# Editing a nanobody against a phasin domain-containing protein

The starting design is a nanobody that sits against a mostly helical surface of a phasin domain-containing protein, making contact through all three CDRs and part of its framework.

Target sequence: MSLTNNWDGFLEAVRDGVVVLAKNTVNDAVSQAQNDAQAFIAKTETRLKRWGDALADGVIDLDDFEFLVGGQRDLAQLHALKAIGLAKAQLERFRQGLISLIVTSASEAVGL

Starting nanobody: EVQLVESGGGLVQAGGSLRLSCVASGISLAGRLNAWYRQPPGNERDWVATIKLGLIDYADSVKGRFTVSRDNAKNTLYLQMNSLEPEDTATYYCWDNKHKIWGQGTLVTVSS

Here is the predicted structure of the unmutated complex.
Amino acid sequence: MSLTNNWDGFLEAVRDGVVVLAKNTVNDAVSQAQNDAQAFIAKTETRLKRWGDALADGVIDLDDFEFLVGGQRDLAQLHALKAIGLAKAQLERFRQGLISLIVTSASEAVGL
Amino acid sequence: EVQLVESGGGLVQAGGSLRLSCVASGISLAGRLNAWYRQPPGNERDWVATIKLGLIDYADSVKGRFTVSRDNAKNTLYLQMNSLEPEDTATYYCWDNKHKIWGQGTLVTVSS
């Protein structure tokens, strides 16, 4: 199944994973974490769909997909989490975890 | 030994063009995910472009001005840079995702 055709399933998986990620990295700041994850996905949506569809079609493998998504990390500006004064190390752990969660969620959404 | 070597950098006036080359030895670039990154003075490496088969993507800041391509017969990745601006000043690096290697870089300086 293409990522574009299961976009809602992908978004749901990310939303669910962000609850756990927020608990583990950013002091359970779930509301801010959800806002920042949604902002990142919105900024990268066209690219994520293209790359996720390429992943589903076997044009790229998961290692390639991870590299492409990781290359977008600067778009994870995390404004909501920054506004509540979290440490830079916590923000970096959340950013890294978010990239990994997106890769895993997309893989599941396309049936890998 | 596996190696990527960039060339074609130099000093160019704003509005000008340059073509960068990245020659691979010890590996074949055919069918690989390759990328161009750039590092402006005093900053981190920023993604510029990626290519794998027909899947080509550009950073928003260079889209419409830069074109990535690959010549499999010459085992060479190219970056055509048109309408150069001073903010394009950086050391440009090529990347091969299979072998996780960077080239040594080629410096591009765009003067106004």
């Amino acid at each position: 199944m293409s990522l574009t055709n299961n976009w809602d399933g992908f978004l749901e998986a990310v939303r669910d994973g962000v609850v756990v990620l927020a608990k583990n990295t950013v002091n359970d700041a779930v509301s801010q974490a959800q806002n920042d994850a949604q902002a990142f996905i919105a900024k990268t949506e066209t690219r994520l769909k293209r790359w996720g569809d390429a992943l589903a079609d076997g044009v790229i493998d998961l290692d390639d997909f991870e590299f492409l998504v990781g290359g977008q990390r600067d778009l994870a500006q995390l404004h909501a989490l920054k506004a509540i004064g979290l440490a830079k190390a916590q923000l970096e752990r959340f950013r890294q975890g978010l990239i990994s969660l997106i890769v895993t969620s997309a893989s599941e959404a396309v049936g890998l | 030994e596996v190696q990527l070597v960039e060339s074609g950098g130099g000093l160019v006036q704003a509005g000008g063009s340059l073509r960068l080359s990245c020659v691979a030895s010890g590996i074949s670039l055919a069918g690989r995910l390759n990328a161009w990154y750039r590092q402006p003075p005093g900053n981190e490496r920023d993604w510029v472009a990626t290519i794998k088969l027909g899947l080509i993507d550009y950073a928003d800041s260079v889209k419409g001005r830069f074109t990535v391509s690959r010549d499999n017969a010459k085992n060479t990745l190219y970056l055509q840079m048109n309408s150069l601006e001073p903010e394009d000043t950086a050391t440009y690096y090529c990347w091969d995702n299979k072998h996780k290697i960077w080239g040594q870089g080629t410096l591009v300086t765009v003067s106004s």

Residues are numbered sequentially along each chain, not by an antibody scheme. Every structure and outcome here comes from computational prediction of the interface, not from measurement.

The binder's Leu33, Ala35, Tyr37, Trp95 and Asn97 gather around the target's Phe67, while CDR2 lies across the target's Trp51 and Leu68. Salt bridges reach the target's Arg47, Arg50, Asp63 and Asp64. Each round edits the working design, the best one so far.

## Round 1: Lys52→Arg

The binder's Lys52, in CDR2, rests against the target's Ile60 and forms a salt bridge with its Asp64. Can arginine do the same job?

The edit is predicted to be strongly deleterious, and no reliable pose emerges. The charge is unchanged, so the bulkier guanidinium group may be the difficulty.

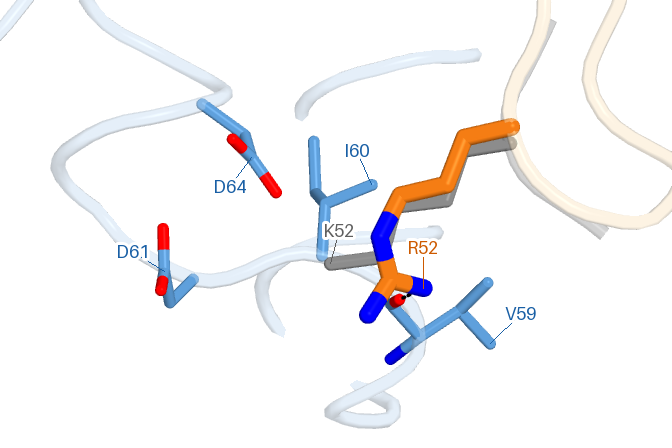
Lys52→Arg near the target's Val59, Ile60, Asp61 and Asp64, with the old side chain gray, the new one orange and target residues blue. The close-ups each come from a single predicted structure, whose polar contacts are dashed; the text goes by what most predictions agree on, which may be fewer bonds.

## Round 2: Leu33→Phe

In CDR1, Leu33 lies against the target's Asp64, Phe67 and Leu68. What happens with an aromatic ring here?

This variant underperforms in silico. Its placement is too uncertain to read contacts from, though the ring may be hard to accommodate among these neighbours.

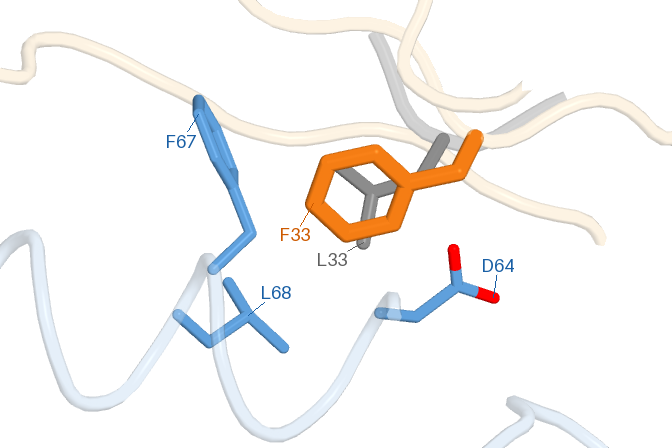
Leu33→Phe beside the target's Asp64, Phe67 and Leu68.

## Round 3: Tyr58→Ile

The binder's Tyr58, in CDR2, hydrogen-bonds to the target's Arg47 through its backbone. Does the side chain matter?

With isoleucine, the modelled interaction gets weaker and the pose is uncertain. A backbone contact does not explain this, but the ring may help support the binder's local shape.

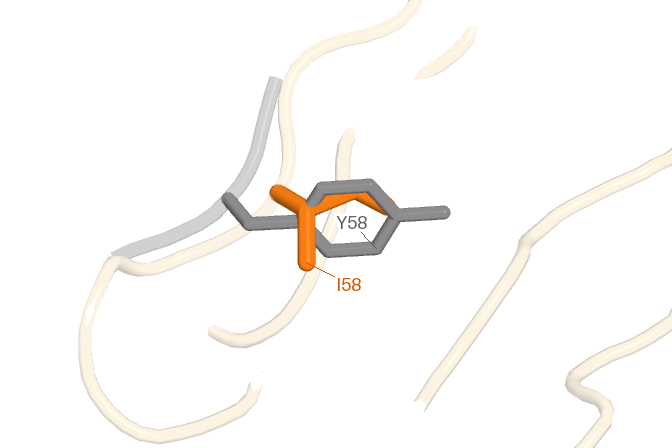
Tyr58→Ile, with no target residue near enough to draw.

## Round 4: Asn97→Lys

Asn97, in CDR3, hydrogen-bonds to the target's Asp63 and Asp64 and touches its Phe67. How does a positive charge fare beside two aspartates?

It underperforms badly in silico, with no trustworthy pose. Charge complementarity is apparently not enough, perhaps because lysine cannot reproduce the amide's hydrogen bonds.

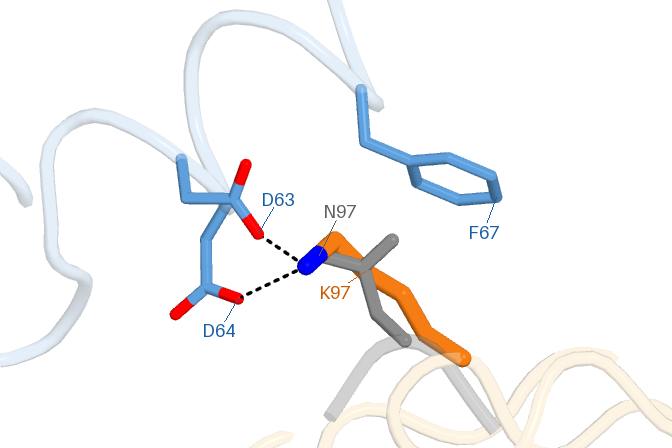
Asn97→Lys beside the target's Asp63, Asp64 and Phe67.

## Round 5: Tyr58→Asp

The binder's Tyr58 still has its backbone bond to the target's Arg47. What does an acidic side chain do here?

Aspartate is predicted to be deleterious, and the complex cannot be placed with confidence. As with isoleucine, losing the ring may be the cost.

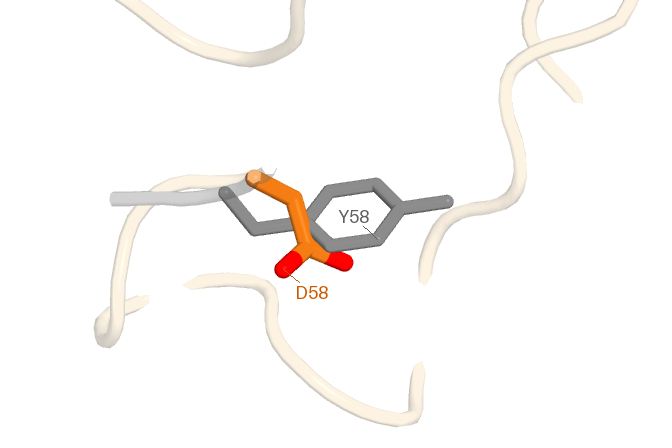
Tyr58→Asp, with no target residue within drawing range.

## Round 6: Leu55→Trp

Leu55, in CDR2, touches only the target's Trp51. Is there room for a much larger side chain?

The modelled interaction gets stronger, and Trp55 enters the working design. The indole keeps the contact with the target's Trp51 and reaches its Ala54, Val59 and Ile60. Covering more of this hydrophobic patch probably accounts for the gain.

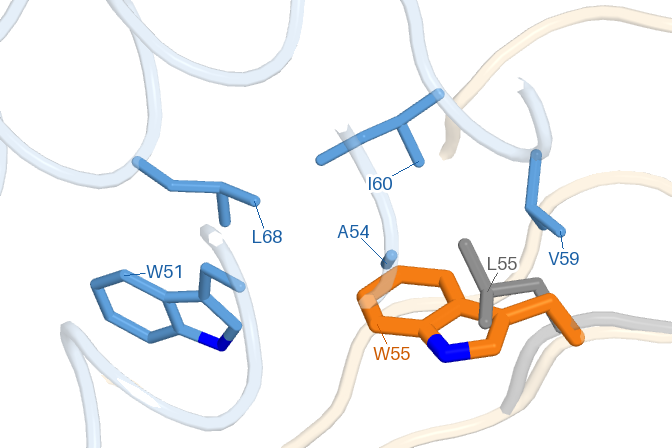
Leu55→Trp, with the old binder laid onto the new pose, among the target's Trp51, Ala54, Val59, Ile60 and Leu68.

## Round 7: Trp95→Ile

In CDR3, Trp95 presses on the target's Phe67. What follows from trading it for a compact aliphatic residue?

The variant outperforms the working design in silico and replaces it. Ile95 still meets the target's Phe67, while the binder's Tyr37 and Trp102 let go of that ring. The binder's Leu33 gains contact with the target's Leu68, and its Lys52 packs against the target's Asp64. Less bulk may let these neighbours settle closer.

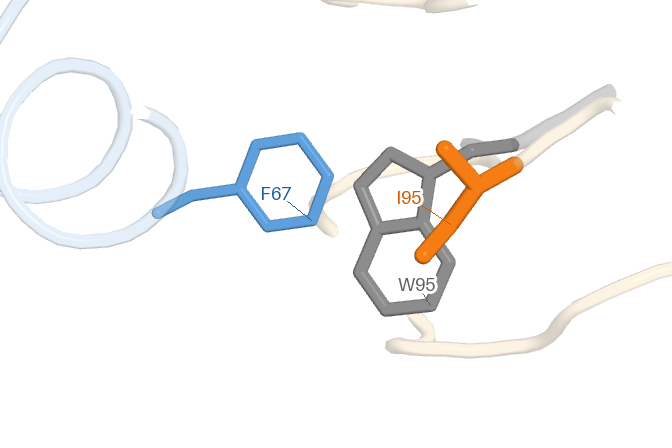
Trp95→Ile against the target's Phe67.

## Round 8: Thr50→Glu

The binder's Thr50, in CDR2, sits against the target's Leu68. How does a longer, charged residue do?

The modelled interaction gets much weaker. Glutamate keeps that contact and even adds a hydrogen bond to the target's Trp51, but one bond probably cannot repay the cost of burying a carboxylate on a hydrophobic surface.

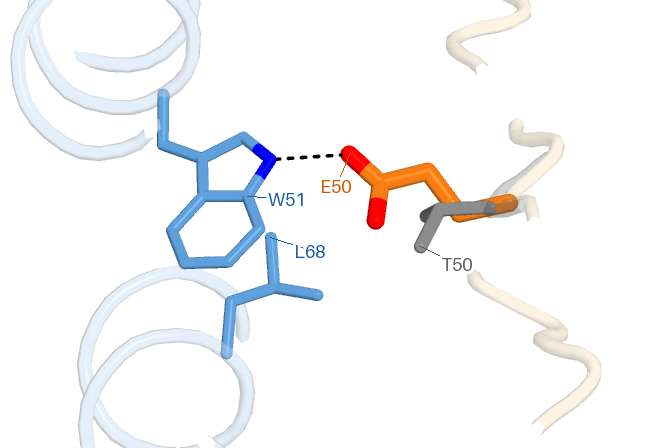
Thr50→Glu beside the target's Trp51 and Leu68.

## Round 9: Tyr58→Pro

In the working design, the backbone of the binder's Tyr58 now bonds to the target's Arg50. What does proline change?

It is predicted to be highly deleterious. The hydrogen bond disappears, leaving only a glancing contact, and the binder's Asp57 stops packing against the same arginine. Proline's constrained backbone likely distorts this stretch.

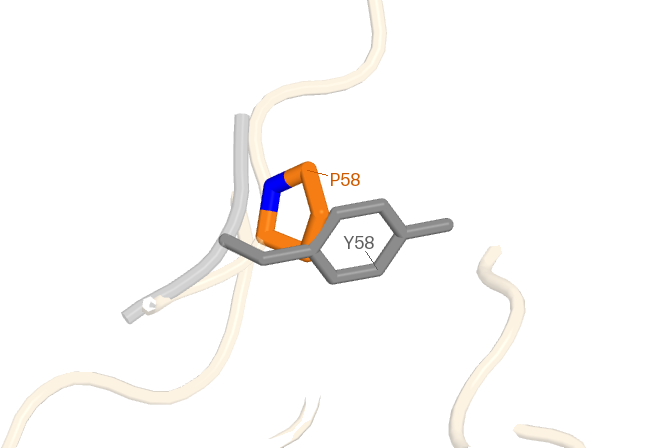
Tyr58→Pro, shown without target residues because none is close enough.

## Round 10: Leu33→Phe

The binder's Leu33 contacts the target's Asp64, Phe67 and Leu68. How does phenylalanine fare now that Trp55 and Ile95 are in place?

This time it is predicted to be neutral, so leucine stays. The ring adds the target's Ile60 to those contacts, but the binder's Asp60 loses a salt bridge to the target's Arg50. Gains and losses may cancel, and the contrast with round 2 suggests that an edit's effect depends on its surroundings.

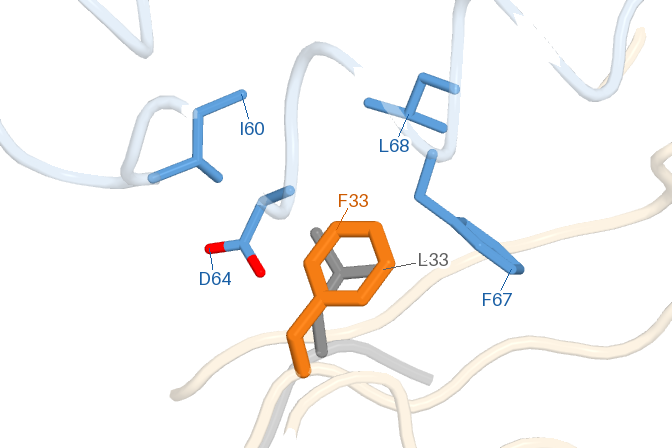
Leu33→Phe among the target's Ile60, Asp64, Phe67 and Leu68.

## Round 11: Asn97→Gln

At this point the binder's Asn97 hydrogen-bonds to the target's Asp64 and touches its Phe67. What difference does one more methylene make?

The edit is predicted to be beneficial and is carried forward. Gln97 hydrogen-bonds to the backbone of the target's Asp63 and lies along its Asp63, Asp64 and Phe67. The binder's Lys100 also reaches that phenylalanine. Unlike lysine at position 97, glutamine adds length while keeping the amide, which seems to suit the site.

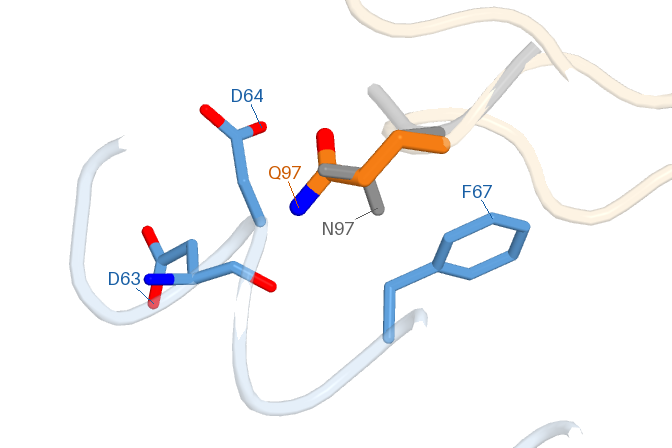
Asn97→Gln next to the target's Asp63, Asp64 and Phe67.

## Round 12: Asn34→Gly

Asn34, in CDR1, has no lasting contact with the target. Does removing its side chain register?

The modelled interaction is essentially unchanged, and the working design keeps asparagine. Glycine makes no steady contact either, so the position probably contributes little directly.

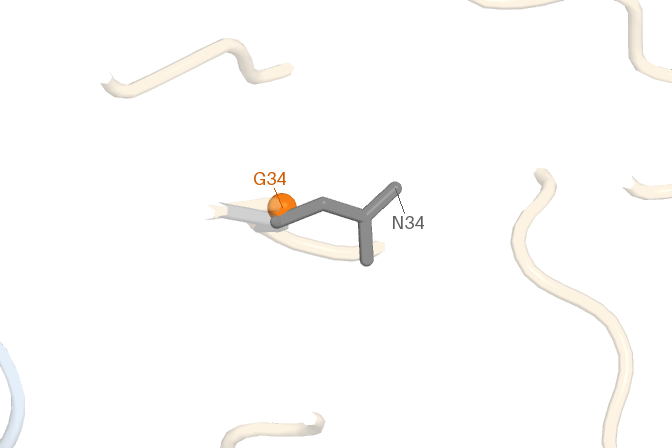
Asn34→Gly, with no target residue near enough to show.

## Round 13: Ile95→Trp

The binder's Ile95 rests on the target's Phe67. What happens if tryptophan returns, now alongside Gln97?

The variant underperforms by a wide margin in silico. Trp95 touches the target's Phe67, as do the binder's Tyr37 and Trp102 once more. However, the binder's Leu33 and Trp55 lose the target's Leu68, and its Lys52 no longer packs against the target's Asp64. This mirrors round 7 and supports the idea that bulk here holds neighbours away.

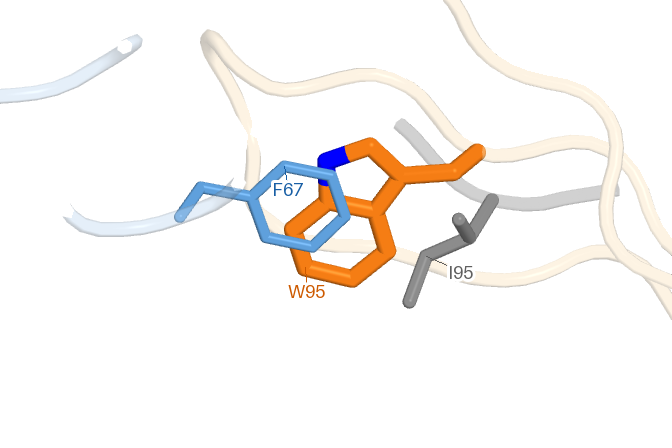
Ile95→Trp at the target's Phe67.

## Round 14: Trp55→Tyr

The binder's Trp55 now spans the target's Trp51, Ala54, Val59, Ile60 and Leu68. Will another aromatic residue serve?

With tyrosine, the modelled interaction becomes far weaker. The ring retains the target's Ala54, Val59 and Ile60 but misses its Trp51 and Leu68. A smaller, more polar ring seems unable to span the patch.

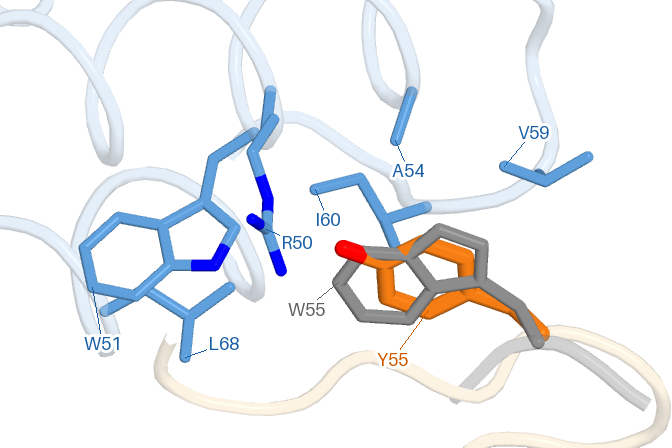
Trp55→Tyr among the target's Arg50, Trp51, Ala54, Val59, Ile60 and Leu68.

## Round 15: Leu53→Gly

Leu53 belongs to CDR2 but makes no steady target contact. What does glycine do to this loop?

The edit is predicted to be neutral and is not kept. Glycine also stays clear of the target, and although the binder's Gln97 stops packing against the target's Asp63, the leucine side chain appears dispensable.

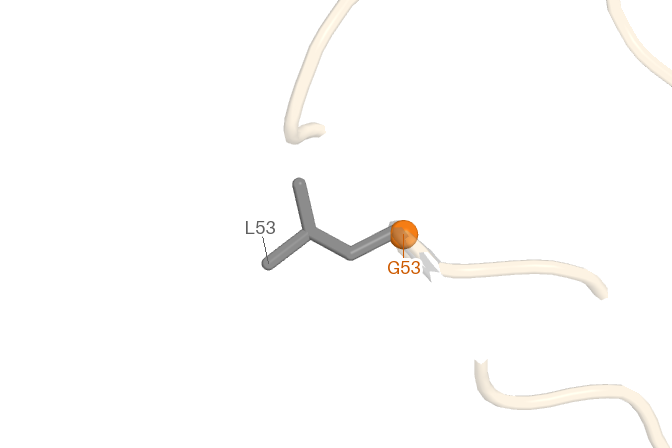
Leu53→Gly, too far from any target residue for one to be drawn.

## Round 16: Tyr58→His

The binder's Tyr58 holds the target's Arg50 through its backbone. How does histidine compare?

The two perform about equally in silico, and tyrosine remains. His58 preserves the backbone bond. Alongside the isoleucine, aspartate and proline results, this suggests that a flat ring helps keep the backbone in position.

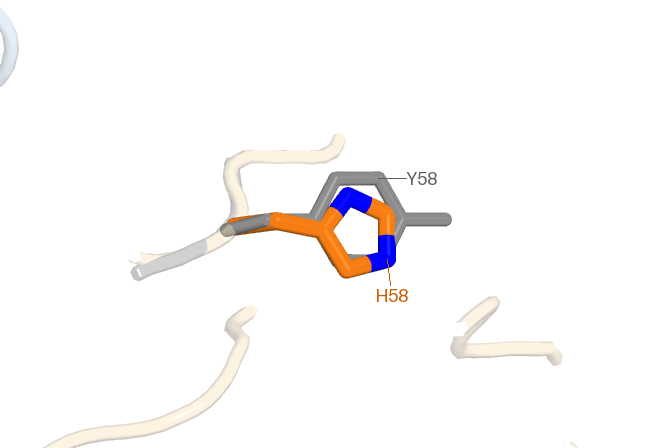
Tyr58→His, with no target residue close enough to appear.

## Round 17: Trp55→Leu

The binder's Trp55 covers the patch around the target's Trp51 and Ile60. With Ile95 and Gln97 present, is the original leucine enough?

The reversal is predicted to be deleterious. Leucine only grazes the target's Arg50, Trp51, Ala54 and Ile60, and the binder's Asp46 loses a salt bridge to the target's Arg47. Hydrophobicity without reach appears insufficient.

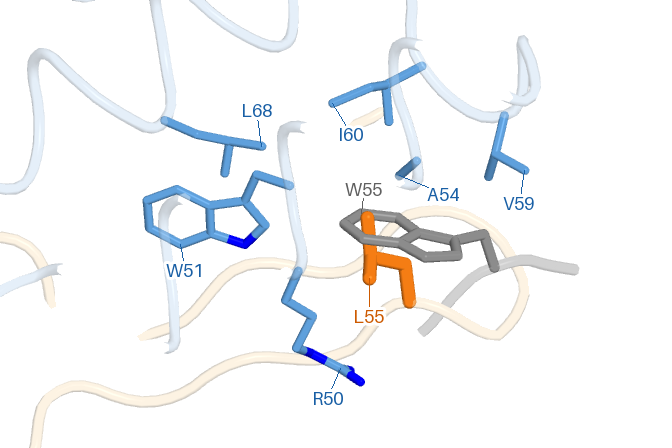
Trp55→Leu near the target's Arg50, Trp51, Ala54, Val59, Ile60 and Leu68.

## Round 18: Trp55→Val

The binder's Trp55 bridges from the target's Trp51 to its Val59, Ile60 and Leu68. What about a short, branched side chain?

Valine underperforms severely in silico. It merely brushes the target's Arg50, and the binder shifts its pose, suggesting that the indole helps anchor the whole arrangement.

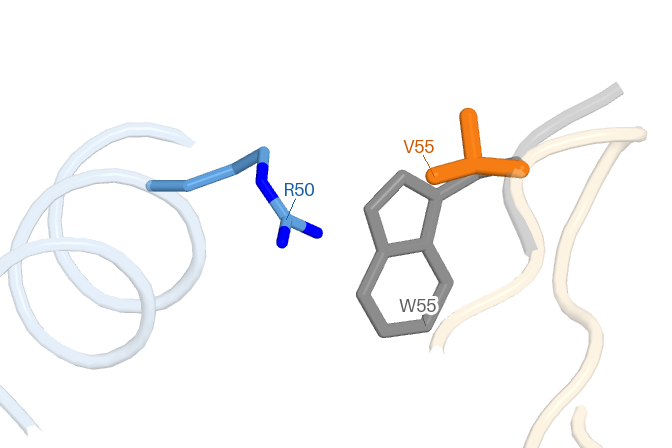
Trp55→Val near the target's Arg50, with the old binder laid onto the new pose.

## What the predictions favor

The best design overall is the one from round 11, carrying Leu55→Trp, Trp95→Ile and Asn97→Gln. It far outperforms the starting design in silico, and its interface is predicted with confidence.

Final nanobody: EVQLVESGGGLVQAGGSLRLSCVASGISLAGRLNAWYRQPPGNERDWVATIKLGWIDYADSVKGRFTVSRDNAKNTLYLQMNSLEPEDTATYYCIDQKHKIWGQGTLVTVSS

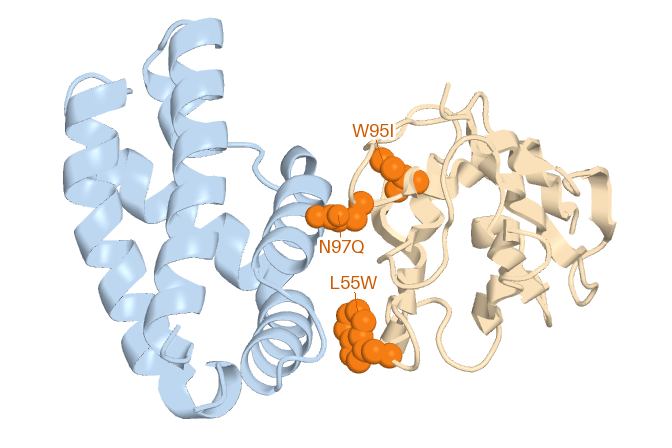
The whole final complex, with the target pale blue, the binder pale orange and side chains that differ from the start as orange spheres.

The predictions favor matching side-chain size to two hydrophobic sites. The patch formed by the target's Trp51, Ala54, Val59, Ile60 and Leu68 calls for a broad tryptophan at binder position 55. The target's Phe67 is better served by compact isoleucine at binder position 95, with leucine sufficient at 33.

Around these sites, the models favor the binder's Gln97 against the target's Asp63 and Asp64, its Lys52 paired with that same Asp64, and its uncharged Thr50 on the target's Leu68. Tyrosine or histidine suits binder position 58, whose backbone joins the binder's Asp57 and Asp60 in holding the target's Arg50.

On the binder, the predictions argue against smaller residues at 55, tryptophan at 95, glutamate at 50, and isoleucine, aspartate or proline at 58. They also disfavor arginine at 52 and lysine at 97, though those poses are uncertain.